Student: The target is a flavodoxin family protein from Archaea: MPATRSVKTLIVYDSVYGNTEKIAKAIGDSIAGSKVLRAYEADYSALKEFDLIIVGSPTHGGRLTEAVKDFLGKIPANSLGNTCVASFDTRASAEGVFMKALINFFGYAAGRIADSLKSKGGLLVAAPEGFILTYSHL

The starting binder is a nanobody: EVQLQASGGGLVQAGGSLRLSCAASRSLSDFFIMGWYRQAPGKQRELVASIIVGGLTSYPDSVKGRFAISRDNAENTVYLQMNSLKPEDTAVYYCNTLSFSGEQFWGQGTQVTVSS

Modelled complex:
């Protein structure tokens, strides 16, 4: 890729307690001209305008939120063939035997999001990653 | 804790080039985004380059085609190559990272002065 063209970037997220929103906005502030939208605001028919689409969700019970699932489901088949994609999630620290067992069995939202984007033709440009946040901030 | 050390600033004639370095105290794989910002006197700090963990880069129109961000994972260092420098590029330049902990870290600034 020539270094002279800026990547048009869309960040799509859902957030329940604000943690994923905070991360999504921090990502958007760090990418020139990026657009940051909640999953229910995103226009899936306009996705071809973007060179990079980043999708994020909290991981709740080993699952992504329904809003992100719905957004991904509405992406037309093979419509992301010229689009770079990445995913992220926010997750609690995997402490203790029980939480480790849940993570080993169910996985994380970022992986599920990445799989869905790839199935729509997207080129995954980064390993699915989780932002590990502690819920003990009360 | 993450420490970022920016260096490579200086005085350069208009049309000249400089390369800034930002050495991180941790592996660059700990960061989702790394970037360079600048702040001129009396102005707000502005993003001038970013690189995402997958290697994709982003630039505002004011520096597009003149500045290039890159990284060396083995040396834990991020670079900003600045070419065709203009007096309006005069500023203190800062490196910044967004880590996978959700925290942002800022380096100390390095002064770039472009004389006409």
């Amino acid at each position: 890729m020539p270094a002279t063209r800026s990547v048009k970037t869309l960040i799509v997220y859902d957030s329940v307690y604000g943690n994923t929103e905070k991360i999504a906005k921090a990502i958007g502030d760090s990418i020139a001209g990026s657009k940051v939208l909640r999953a229910y605001e995103a226009d899936y028919s306009a996705l071809k305008e973007f060179d990079l689409i980043i999708v994020g969700s909290p991981t709740h019970g080993g699952r992504l939120t329904e809003a992100v699932k719905d957004f991904l489901g509405k992406i037309p088949a093979n419509s992301l063939g010229n689009t770079c994609v990445a995913s992220f999630d926010t997750r609690a620290s995997a402490e203790g035997v029980f939480m480790k067992a849940l993570i080993n069995f169910f996985g994380y939202a970022a992986g599920r999001i990445a799989d869905s984007l790839k199935s729509k033709g997207g080129l995954l440009v980064a390993a699915p990653e989780g932002f590990i946040l502690t819920y003990s901030h009360l | 804790e993450v420490q970022l050390q920016a260096s490579g600033g200086g005085l350069v004639q208009a049309g000249g080039s400089l390369r800034l370095s930002c050495a991180a105290s941790r592996s660059l794989s700990d960061f989702f985004i790394m970037g360079w910002y600048r702040q001129a006197p009396g102005k707000q700090r502005e993003l001038v380059a970013s690189i995402i963990v997958g290697g994709l880069t982003s630039y505002p129109d004011s520096v597009k085609g003149r500045f290039a961000i890159s990284r060396d994972n083995a040396e834990n260092t991020v670079y900003l190559q600045m070419n065709s420098l203009k007096p309006e590029d005069t500023a203190v330049y800062y490196c910044n990272t967004l880590s996978f902990s959700g925290e942002q870290f800022w380096g100390q600034g390095t002064q770039v002065t472009v004389s006409s």

Where do they meet?

Tutor: Every structure and binding outcome here is computed, not measured. Numbering runs sequentially along each chain. The site spans a target helix carrying A26, I27 and S30, strands carrying L52, I54, F131 and I132, and nearby loops.

The binder's F32 and I33 in CDR1 and L98 in CDR3 cover a hydrophobic patch around target I27. In CDR2, S50 hydrogen-bonds to the target's S30 backbone, while framework L47 rests against target S30, I31 and A32. Each round makes a replacement in the template, the best design so far.

Student: Determine whether binding rises after G to V at position 54.

Tutor: No, predicted binding falls. This CDR2 glycine grazes target V125 and A126, whereas valine packs against V125. Its branched side chain may suit the loop's backbone poorly.

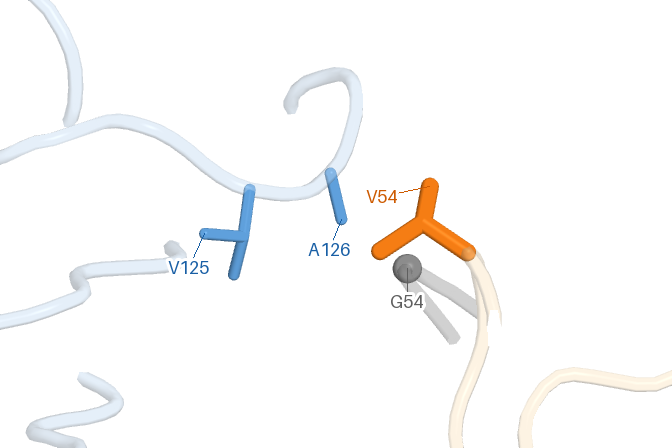
G to V at position 54, with the old residue gray, the new orange, and target V125 and A126 blue. Throughout, dashed lines are the polar contacts of just the one model drawn; the text follows the consensus of the predictions, so the two can differ.

Student: Can you tell me whether S to E at position 50 damages the interface?

Tutor: Yes, predicted binding suffers badly. Serine bonds to the target's S30 backbone, but with glutamate no reliable pose emerges. A longer, charged side chain probably cannot fit there.

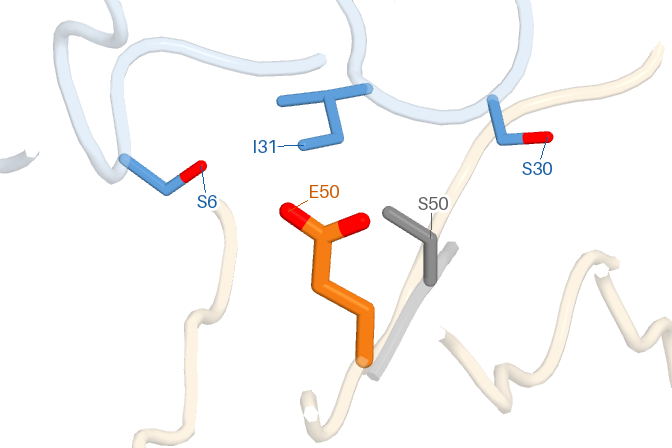
S to E at position 50, with target S6, S30 and I31.

Student: Assume G to F at position 54. Is binding predicted to drop?

Tutor: No, it's predicted to stay about level, so glycine remains. The ring lies against target V125 and A126, which glycine only brushes. Losses elsewhere, including binder Y59's bond to target S6, may offset that gain.

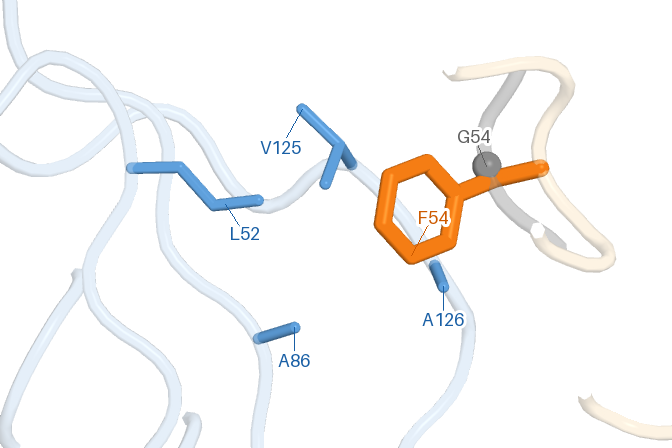
G to F at position 54, with target V125 and A126.

Student: Does binding rise after I to W at position 33?

Tutor: No, it's predicted to fall. Isoleucine sits against target I27, S30 and I31. Tryptophan instead meets target V125 and bonds to its backbone in a different pose, suggesting it is too bulky for the original seat.

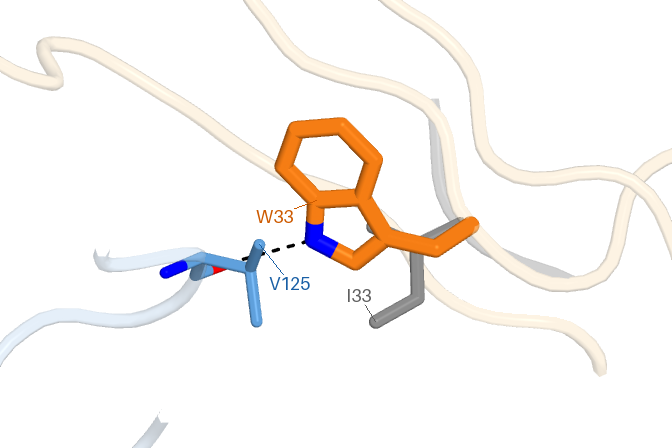
I to W at position 33, with target V125 and the old binder laid onto the new pose.

Student: Would F to Y at position 100 damage the interface?

Tutor: No, predicted binding benefits, and this becomes the template. Both CDR3 residues pack against target E129 and F131 and pair backbone to backbone with I132. Binder F32 gains target I54, and binder L56 gains target V7, but no contact shows a role for the added hydroxyl.

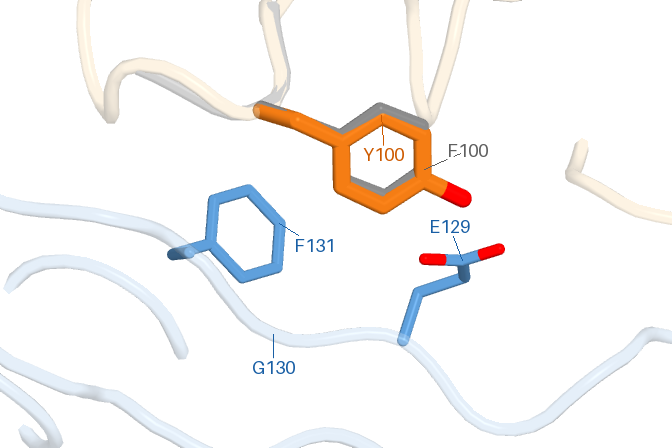
F to Y at position 100, with target E129, G130 and F131.

Student: Suppose Y to M at position 100. Does binding drop?

Tutor: Yes, it's predicted to drop sharply. Methionine keeps target E129 but loses F131 and the bond to I132. An aromatic ring probably helps hold CDR3 against that strand.

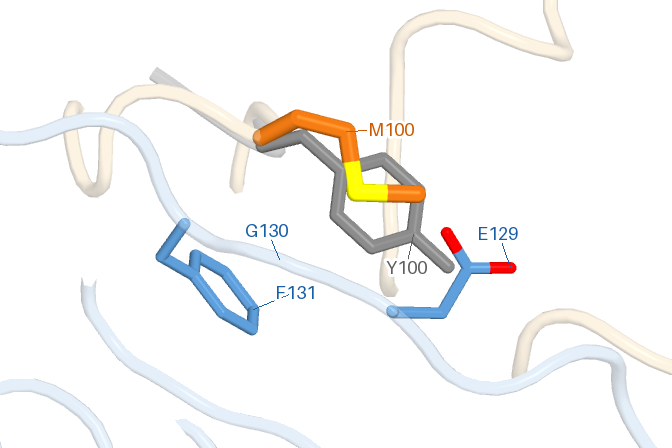
Y to M at position 100, with target E129, G130 and F131.

Student: Determine whether binding rises after G to S at position 102.

Tutor: Yes, predicted binding rises, and serine joins the template. Glycine skims target I23 and F131, while serine bonds to the target's I132 backbone, plausibly securing CDR3 further. Binder framework Y37 also gains a hydrogen bond to target S30.

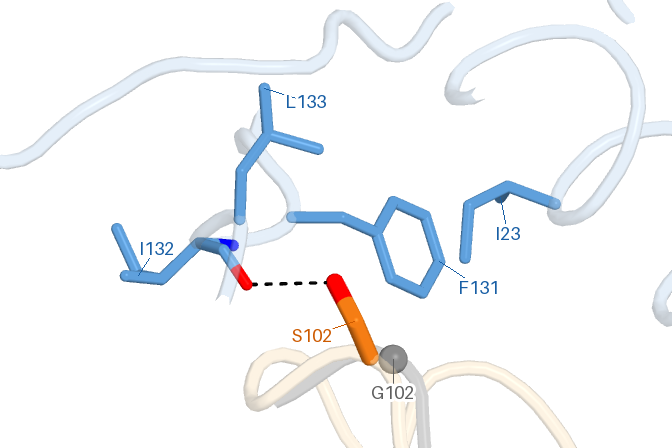
G to S at position 102, with target I23, F131 and I132.

Student: Can you tell me whether G to W at position 54 harms the interface?

Tutor: No, predicted binding holds, and the template keeps glycine. Tryptophan reaches much further, contacting target I54, A86 and A126 and hydrogen-bonding to E129. However, the pose shifts, and binder F32 and I33 lose target I54 and I31 respectively, perhaps cancelling the benefit.

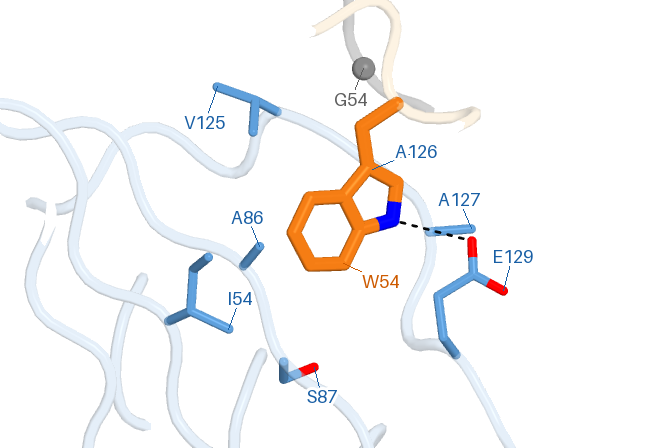
G to W at position 54, with target I54, A86, A126 and E129.

Student: Assume S to A at position 50. Is a drop expected?

Tutor: Yes, a large one is predicted, with no dependable pose. Alanine is small but lacks the hydroxyl for bonding to the target's S30 backbone. Since glutamate also fares badly, the position seems to need a short hydrogen-bond donor.

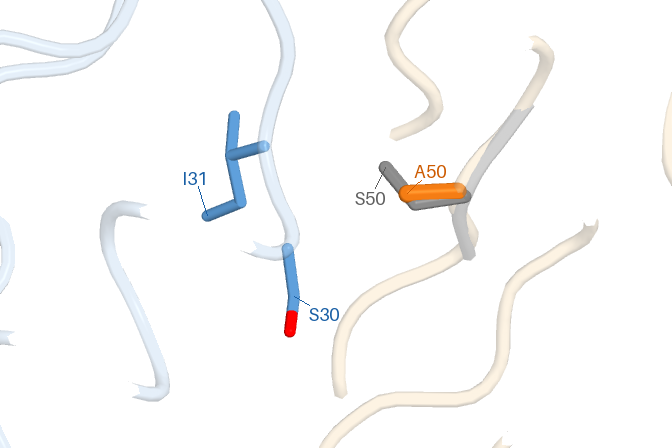
S to A at position 50, laid onto the earlier pose, with target S30 and I31.

Student: Does binding rise after Y to M at position 59?

Tutor: No, predicted binding stays flat, so tyrosine remains. This CDR2 residue contacts target T4 and S6, bonding to S6 through its own backbone, whereas methionine only brushes target S6 and A32. Binder K64 picks up target T4 and R5, which may compensate.

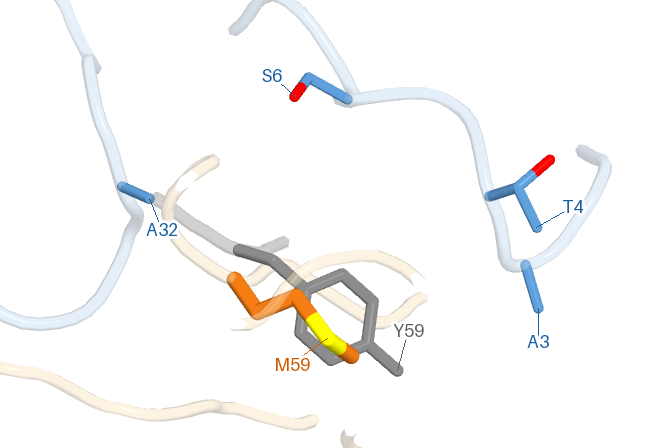
Y to M at position 59, with target T4, S6 and A32.

Student: Would F to L at position 32 damage the interface?

Tutor: Yes, predicted binding suffers greatly. Phenylalanine bridges target I27, I54 and F131, and with leucine the binder's placement becomes uncertain. Spanning helix and strands apparently takes the broad ring.

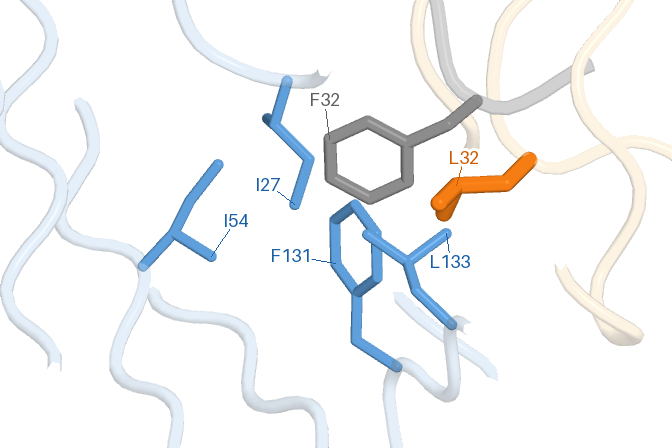
F to L at position 32, with target I27, I54, F131 and L133.

Student: Suppose I to L at position 52. Does binding drop?

Tutor: No, it's predicted to rise, and the template takes leucine. Isoleucine in CDR2 lightly touches target I31, L52 and V125, and leucine is just as light on target I31, L52 and I54. These contacts don't explain the gain.

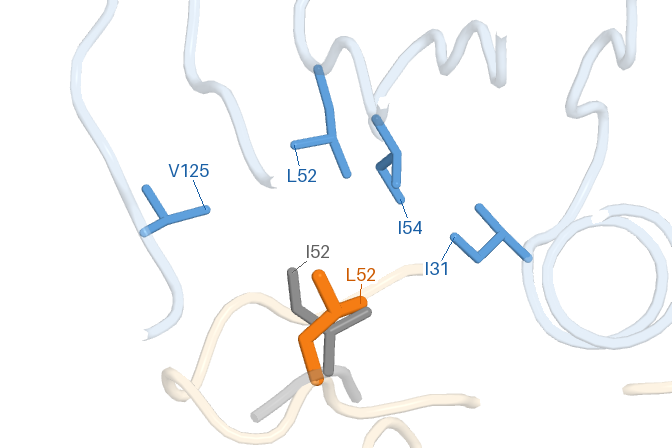
I to L at position 52, with target I31, L52, I54 and V125.

Student: Determine whether binding rises after L to W at position 98.

Tutor: No, predicted binding falls steeply. Leucine nestles among target A26, I27 and F131. Tryptophan keeps A26 and reaches target K22 but gives up the others, probably because it cannot fit between helix and strand.

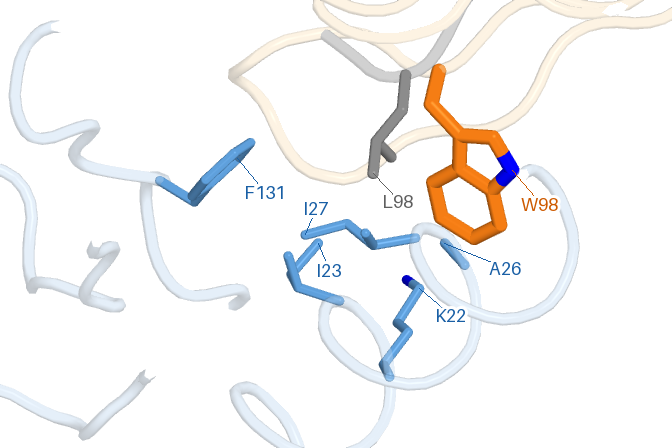
L to W at position 98, with target K22, A26, I27 and F131.

Student: Can you tell me whether L to M at position 98 damages the interface?

Tutor: Yes, predicted binding suffers severely. Methionine keeps leucine's partners and adds target I23, so the contacts offer no explanation. With tryptophan also faring badly, leucine's compact, branched shape may be what matters.

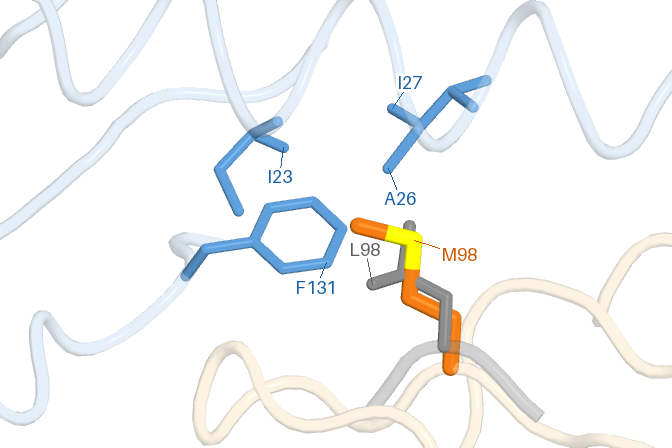
L to M at position 98, with target I23, A26, I27 and F131.

Student: Assume L to E at position 52. Is binding predicted to drop?

Tutor: Yes, it's predicted to plunge, leaving no trustworthy pose. Leucine borders the hydrophobic target residues I31, L52 and I54, where burying a charge is probably costly.

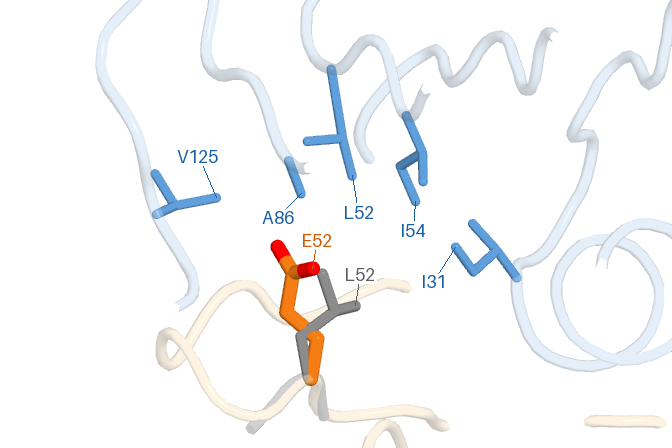
L to E at position 52, laid onto the earlier pose, with target I31, L52 and I54.

Student: Does binding rise after T to F at position 57?

Tutor: No, predicted binding falls a long way. This CDR2 threonine grazes target V7, and phenylalanine merely skims R5, S6 and V7. Binder L98 loses target I27, which may contribute, though the cause is unclear.

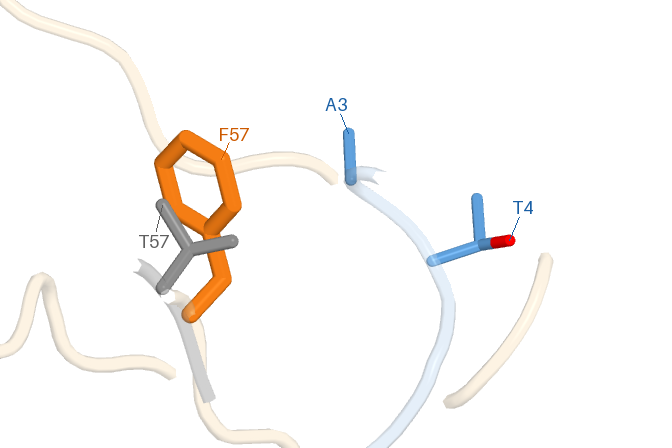
T to F at position 57, with target A3 and T4.

Student: Would L to V at position 56 harm the interface?

Tutor: No, predicted binding holds, and leucine stays. This CDR2 position trades target L52 for target V125, apparently an even hydrophobic exchange.

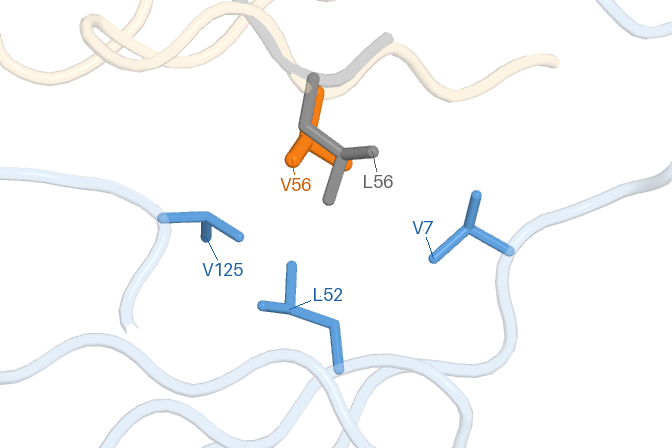
L to V at position 56, with target V7, L52 and V125.

Student: Suppose F to L at position 32 is made in the current template. Does binding drop?

Tutor: Yes, it's again predicted to drop sharply. Without the ring against target I27, I54 and F131, no convincing pose forms, even with leucine at binder position 52.

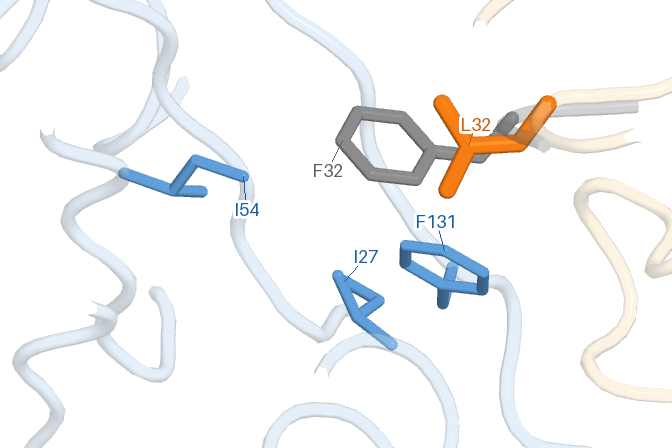
F to L at position 32, with target I27, I54 and F131.

Student: Which design is best overall?

Tutor: The one carrying F to Y at position 100, G to S at position 102 and I to L at position 52. Its interface is confidently modelled, and it is predicted to bind far better than the starting design: EVQLQASGGGLVQAGGSLRLSCAASRSLSDFFIMGWYRQAPGKQRELVASILVGGLTSYPDSVKGRFAISRDNAENTVYLQMNSLKPEDTAVYYCNTLSYSSEQFWGQGTQVTVSS

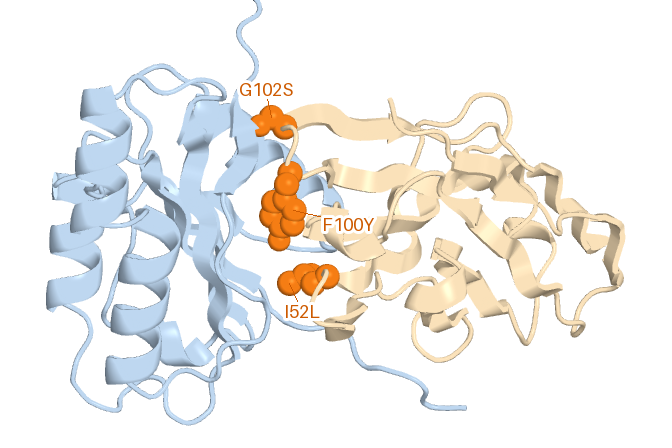
The final complex, with the target pale blue, the binder pale orange and the changed side chains as orange spheres.

Student: What does this target want from a binder?

Tutor: The predictions favor closely fitted hydrophobic side chains over target I27, I31 and F131: on the binder, phenylalanine at 32, isoleucine at 33 and leucine at 98, with leucine nearby at 52. They also favor hydrogen bonds to the target's backbone, from serine at 50 to S30, and from serine at 102 and the backbone of an aromatic residue at 100, preferably tyrosine, to I132.

They disfavor losing the binder's rings at 32 or 100 or its hydroxyl at 50, glutamate at 50 or 52, bulky aromatics at 33, 57 or 98, methionine at 98 and valine at 54. Aromatics at 54, valine at 56 and methionine at 59 are tolerated without predicted gain, so fit appears to matter more than extra contact.